# Substitutions in a nanobody directed at a Helicobacter HP0268 domain-containing protein

The starting design was a 125-residue nanobody modelled against strands and loops of a Helicobacter HP0268 domain-containing protein. All structures and changes in binding described here were computed, not measured.

Target sequence: MDFKLAKSTSQSAETTITLKEIQESVKDQEKFFYFSNENNHKDLLKIVEQFNKSGRSAYLREAKFGLDEKEYIYELHII

Starting nanobody: QVQLQESGGGLVQAGGSLRLSCAASGHTFSRRIMGWFRQAPGKEREFVGAILVKIDRASYADSVKDRFTISRDNAKNTVYLEMNNLKPEDTAVYYCAAASPSGLDFVNEAYIEYWGQGTQVTVSS

This is the structural model for those sequences.
């Protein structure tokens, strides 16, 4: 399953990341990831569940820093 | 301690451009969202735009969209507001702001932990 990373601008290339790539990137360090609102919320929550099962804390939150309610993204914070 | 210092305000003719800077000192790593508000005489302070620092993603009020750009220089720990095609209605005191460390909502001033002192921008016709 590929997750869409949040773009810096509308002109930025869309990039994706897999659960394996997230796990390999994090290892035993604190890490932040930002995902597009085009991802399914329930699918992103499965990432949280996988880290919780491994004994790690992970939190999924919406970042809403504009007036347009459609301009949110997801923050995944793994501790 | 976190301090925000704005600079770059001044007098400019309508249609002109101006760049505001906001230098942050202290523990800016914990700030997810920084941005700008403005207050015109006799009006309430209003949101101008914000940037999610880690990925340089910005959002703007409709009134300034396509004319204003927020950017960041990670090396200088500085956020910029580039203002183009300025109009007399853009005349205001501009404030840099930083959300609380856990803040992921910026538009409501209740989530703002630090404010700069403000810099005056005056756009003459």
């Amino acid at each position: 399953m590929d997750f869409k990373l949040a773009k810096s601008t509308s002109q930025s290339a869309e990039t994706t990341i897999t659960l394996k790539e997230i796990q390999e990137s994090v290892k035993d360090q604190e890490k932040f990831f930002y995902f597009s609102n085009e991802n399914n919320h329930k699918d992103l929550l499965k990432i949280v569940e996988q880290f919780n099962k491994s004994g790690r804390s992970a939190y999924l939150r919406e970042a809403k820093f504009g007036l347009d309610e459609k301009e949110y993204i997801y923050e995944l914070h793994i501790i | 301690q976190v301090q925000l210092q704005e600079s770059g305000g001044g007098l400019v003719q309508a249609g002109g451009s101006l760049r505001l800077s906001c230098a942050a000192s202290g523990h800016t790593f914990s700030r997810r969202i920084m941005g700008w508000f403005r207050q015109a005489p006799g009006k309430e302070r209003e949101f101008v735009g914000a940037i999610l620092v880690k990925i340089d993603r910005a959002s703007y009020a409709d009134s300034v969209k396509d004319r204003f750009t927020i950017s960041r220089d990670n090396a200088k720990n500085t956020v910029y507001l580039e203002m183009n095609n300025l109009k007399p209605e853009d005349t205001a005191v501009y404030y840099c702001a930083a959300a609380s460390p856990s803040g992921l909502d910026f538009v409501n001033e209740a989530y703002i932990e630090y404010w700069g002192q403000g810099t005056q921008v005056t756009v003459s016709s």

All three binding loops (CDRs) converged on target Phe65. CDR2 also reached target Tyr34 and Ile73, while CDR3 ran along target Arg61 to Leu67. Numbering is sequential along each chain, and residues belong to the nanobody unless marked as the target's.

## Candidate 1

Lys54 to Tyr was paired with Val107 to Trp. The CDR2 lysine had touched target Phe32 and Tyr34, and the CDR3 valine target Gly66 and Leu67. Predicted affinity was lower. Both aromatics kept those partners, but hydrogen bonds to target Glu71 and Lys64 disappeared elsewhere, suggesting that added bulk shifted the binder.

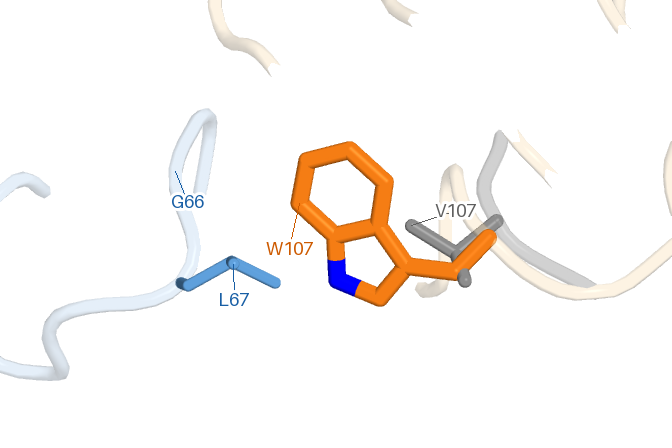
Val107 (gray, overlaid on the new pose) to Trp (orange), beside target Gly66 and Leu67 (blue). In every panel, a dashed line is a polar contact in that particular model; the discussion ignores those that don't recur across predictions.

## Candidate 2

Ile33 to Trp altered a CDR1 contact with target Phe65, and Leu104 to Asp a CDR3 contact with target Arg61, Ala63 and Glu75. Predicted binding was reduced. The binder could not be placed reliably, leaving the cause unresolved.

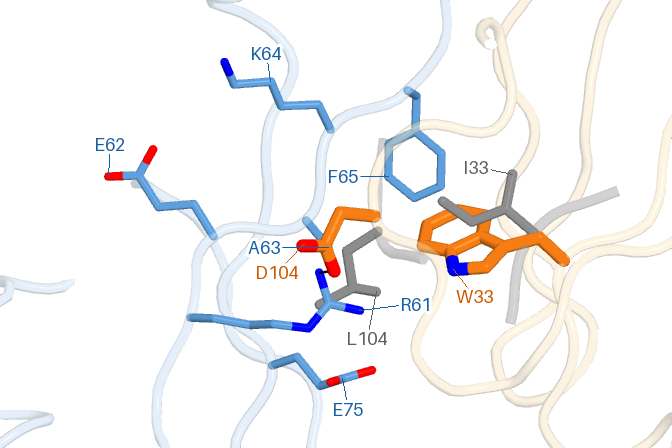
Leu104 to Asp and Ile33 to Trp, with target Arg61 through Phe65 and Glu75.

## Candidate 3

Arg32 to Gln replaced a CDR1 residue salt-bridged to target Glu75, while Ile51 to Thr changed a CDR2 residue without stable contacts. The candidate had lower predicted affinity. Neither new residue engaged the target, and neighbouring contacts rearranged, so the salt bridge alone could not be blamed.

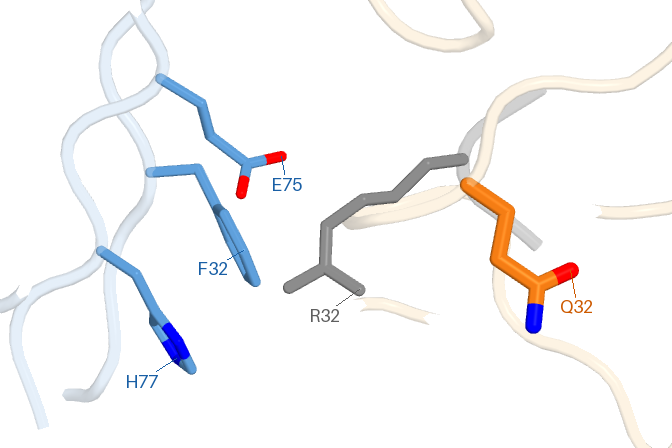
Arg32 to Gln, with target Phe32, Glu75 and His77.

## Candidate 4

Lys54 to Asp, against target Phe32 and Tyr34, accompanied Asp105 to Asn, at a CDR3 position grazing target Lys64. Predicted binding was essentially unchanged, and the starting design remained the incumbent. Asp54 touched and hydrogen-bonded to target Tyr34, suggesting that positive charge was dispensable there.

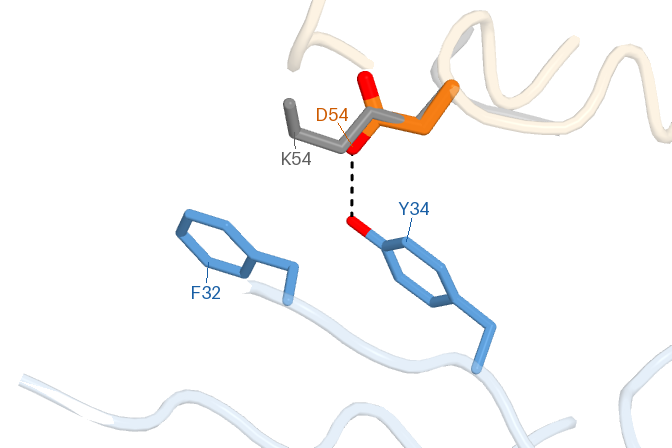
Lys54 to Asp, with target Phe32 and Tyr34.

## Candidate 5

Leu52 to Ala shortened a CDR2 side chain lying against target Tyr34, Phe65 and Ile73. Predicted affinity was lower. No dependable pose emerged, but alanine was probably too small to cover this hydrophobic patch.

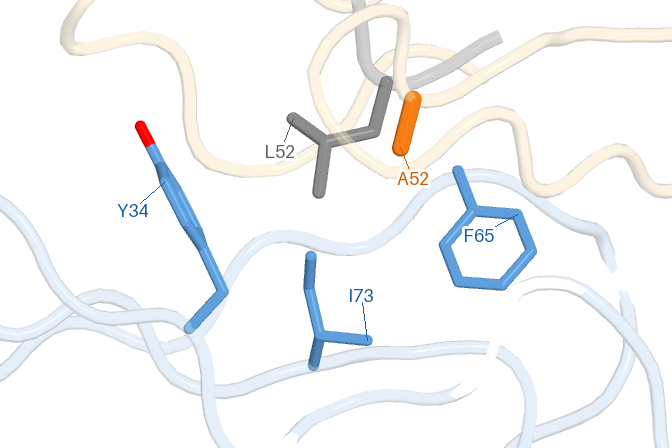
Leu52 to Ala, with target Tyr34, Phe65 and Ile73.

## Candidate 6

Ile55 to Thr changed a CDR2 contact with target Tyr34, and Leu104 to Pro a residue backbone-bonded to target Lys64. Predicted binding was greatly reduced, and the pose was uncertain. Proline cannot donate a backbone hydrogen bond and threonine offers less nonpolar surface, so either could have contributed.

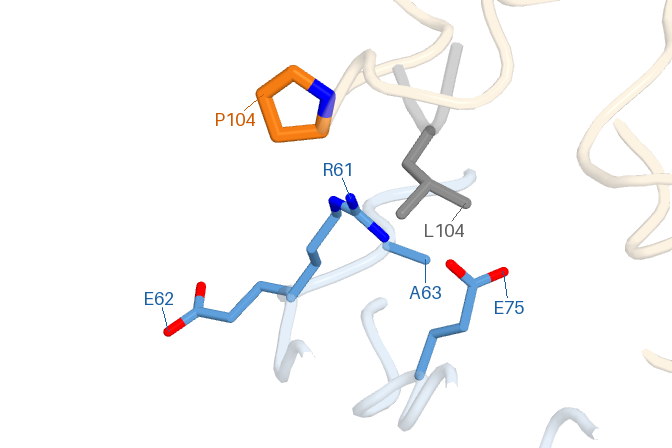
Leu104 to Pro, with target Arg61, Glu62, Ala63 and Glu75.

## Candidate 7

Leu52 to Ile moved the branch point of the side chain facing target Tyr34, Phe65 and Ile73. Predicted affinity was much higher, and this became the incumbent. Ile52 kept the latter two contacts, Asp56 gained backbone hydrogen bonds with target Thr9, and Arg31 reached target Phe32, although the Arg32 salt bridge was lost. Branching nearer the backbone may have seated CDR2 better while preserving hydrophobic bulk.

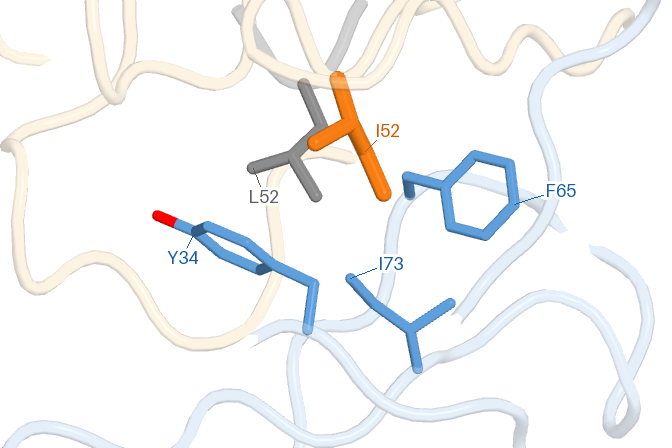
Leu52 to Ile, with target Tyr34, Phe65 and Ile73.

## Candidate 8

Ala50 to Val enlarged a CDR2 contact with target Phe65, and Leu104 to Ile reshaped one with target Arg61. Predicted affinity was far below the incumbent's. Val50 still met target Phe65, while Ile104 kept its backbone bond but left target Arg61. Crowding at position 50 or looser CDR3 packing might have been responsible.

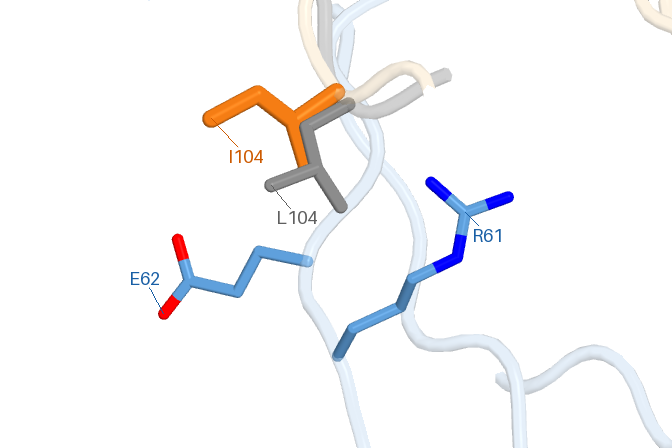
Leu104 to Ile, with target Arg61 and Glu62.

## Candidate 9

Arg31 to Gly in CDR1 and Asp105 to Glu changed residues resting on target Phe32 and Lys64, respectively. Predicted binding was reduced. Glu105 kept its partner but Gly31 did not, making that missing contact, or greater loop flexibility, a plausible cause.

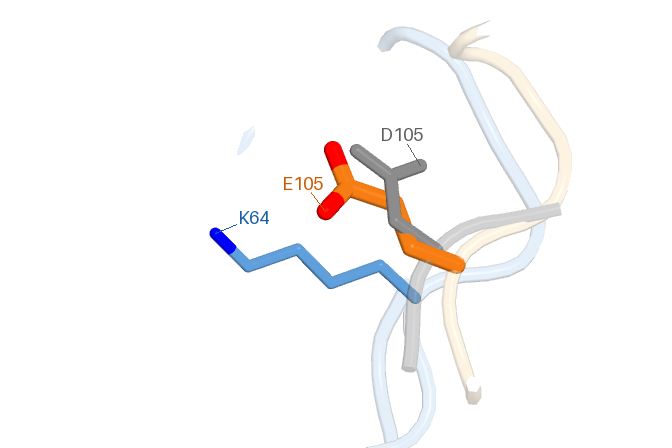
Asp105 to Glu, with target Lys64.

## Candidate 10

Ala58 to Thr changed a CDR2 residue whose backbone hydrogen-bonded to target Thr9, and Val107 to Thr one lying on target Gly66 and Leu67. Predicted binding improved, and both substitutions were carried forward. Thr58 added a side-chain hydrogen bond to target Thr9, while Thr107 preserved valine's contacts. The new bond may have helped, though neither substitution was tested alone.

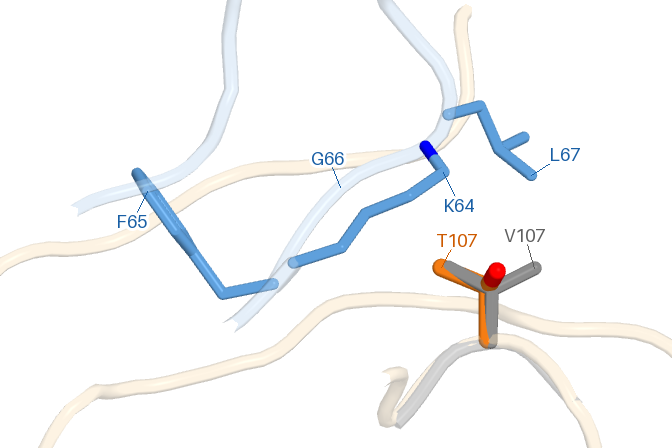
Val107 to Thr, with target Lys64 through Leu67.

## Candidate 11

Asp56 to Trp and Ser59 to Ala replaced CDR2 residues hydrogen-bonded to the backbones of target Thr9 and Phe65, respectively. Predicted affinity was much lower. Both bonds vanished, as did those from Thr58, and Trp56 only brushed target Ser8. This edge of CDR2 had apparently lost its anchoring.

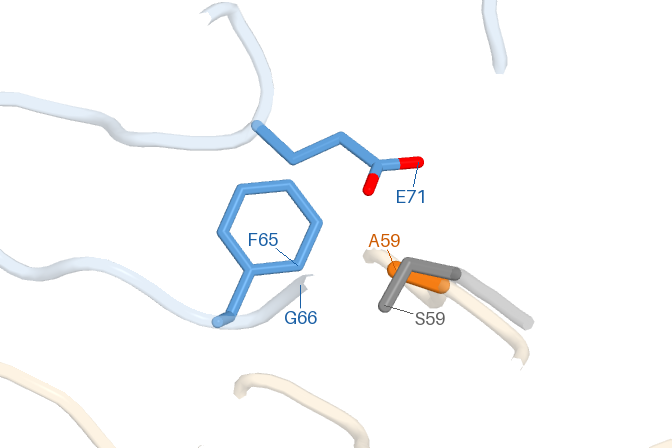
Ser59 to Ala, with target Phe65, Gly66 and Glu71.

## Candidate 12

Ser59 to Thr, beside target Phe65, came with Thr107 to Asp, beside target Gly66 and Leu67. Predicted binding was sharply reduced. Without a trustworthy pose, crowding by the extra methyl group and charge against a nonpolar surface remained conjectures.

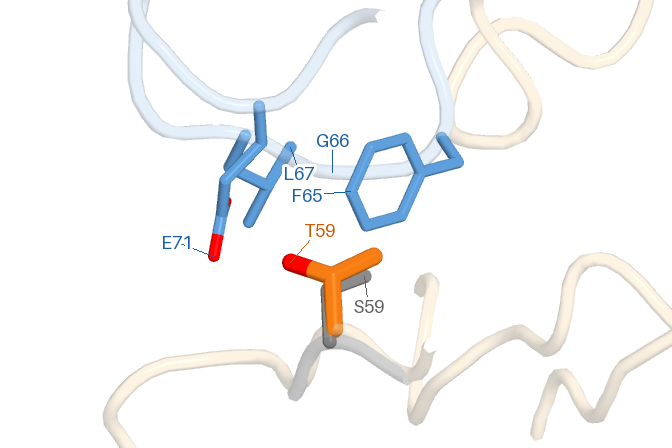
Ser59 to Thr, overlaid on the earlier pose, with target Phe65, Gly66, Leu67 and Glu71.

## Candidate 13

Pro101 to Ile and Asp105 to Pro altered CDR3, where the original proline's backbone had hydrogen-bonded to target Arg61 and the aspartate had touched target Lys64. Predicted affinity was higher, and both entered the incumbent. Ile101 lay against target Ala63 and Glu75, Pro105 only grazed target Lys64, and Leu104 lost its backbone bond. New packing, a reshaped loop or both could explain the gain.

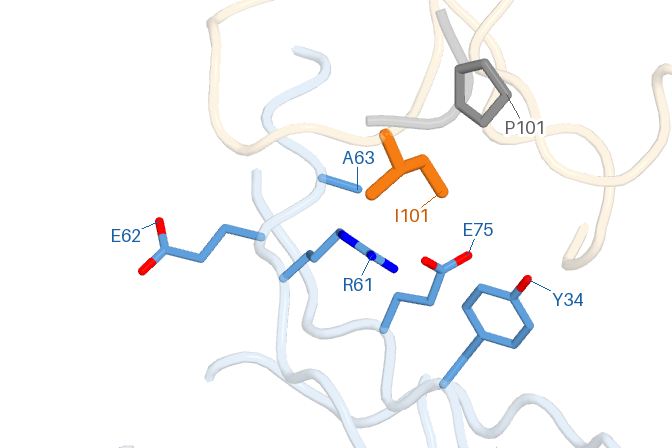
Pro101 to Ile, with the old binder overlaid on the new pose, near target Tyr34, Arg61, Ala63 and Glu75.

## Candidate 14

Leu104 to Gln changed a residue that now only skimmed target Lys64. Predicted binding was about the same, and leucine was retained. Glutamine made equally little contact, suggesting that this side chain mattered little in the current loop arrangement.

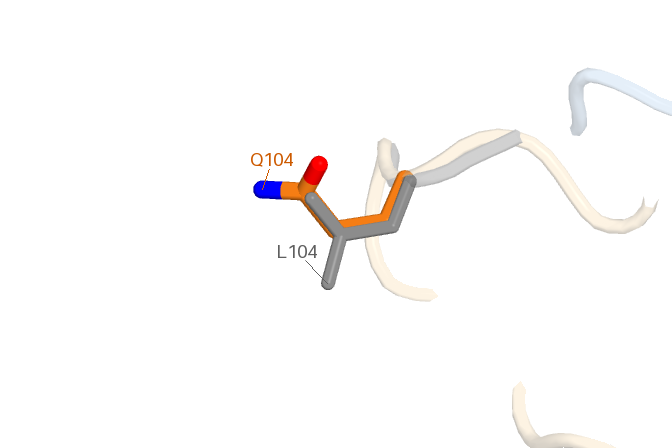
Leu104 to Gln, with no target residue near enough to draw.

## Candidate 15

Asp56 to Leu, at the backbone link to target Thr9, was combined with Ser102 to Tyr, at a marginal CDR3 contact with target Glu62. The pair gave lower predicted affinity. The link survived and Tyr102 merely brushed target Arg61 and Glu62, so the contacts offered no explanation.

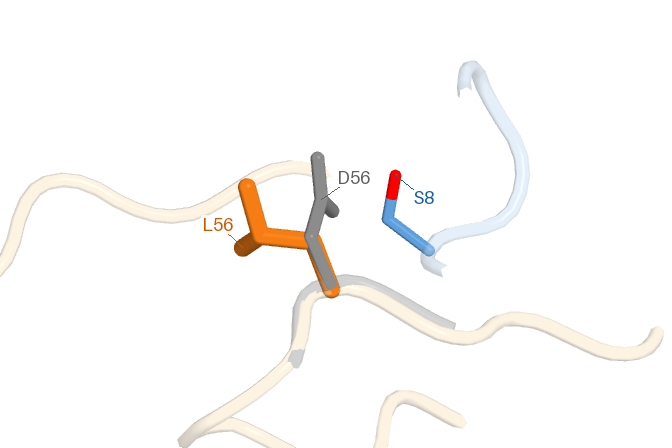
Asp56 to Leu, with target Ser8.

## Candidate 16

Ile101 to Leu reshaped the side chain against target Ala63 and Glu75. Predicted binding was reduced. Leucine kept both partners, but Gly103 lost its backbone hydrogen bond to target Lys64, and Ile55 parted from target Ile73. Isoleucine's shape probably supported the surrounding interface better.

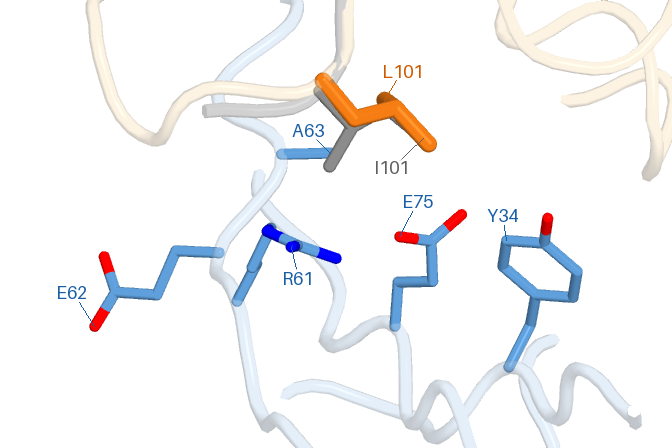
Ile101 to Leu, with target Tyr34, Arg61, Ala63 and Glu75.

## What the predictions favored

The best design was candidate 13, carrying Leu52 to Ile, Ala58 to Thr, Pro101 to Ile, Asp105 to Pro and Val107 to Thr. Its interface was confidently modelled, and its predicted affinity was much higher than the starting design's.

Final nanobody: QVQLQESGGGLVQAGGSLRLSCAASGHTFSRRIMGWFRQAPGKEREFVGAIIVKIDRTSYADSVKDRFTISRDNAKNTVYLEMNNLKPEDTAVYYCAAASISGLPFTNEAYIEYWGQGTQVTVSS

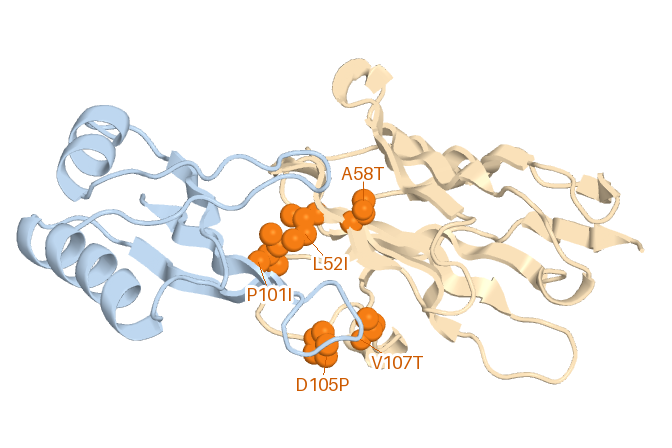
The final complex, with the target pale blue, the binder pale orange and substituted side chains as orange spheres.

The predictions favored closely fitted hydrophobic coverage of target Phe65, Ile73, Tyr34 and Ala63, supplied by binder Ile33, Ala50, Ile52, Ile55 and Ile101. The clearest evidence concerned shape, since single substitutions placed isoleucine above leucine at both 52 and 101.

Around this core, the favored design hydrogen-bonded to target Thr9 through Thr58 and the Asp56 backbone, and to target Glu71 through the small, polar Ser59. Its CDR3 backbone paired with target Glu62 and Lys64, and a compact, neutral residue at 107 covered target Gly66 and Leu67.

The predictions argued against shrinking position 52. More tentatively, because these substitutions came in pairs, they disfavored added bulk at 33 or 50, tryptophan or aspartate at 107, and replacement of Asp56 or Ser59.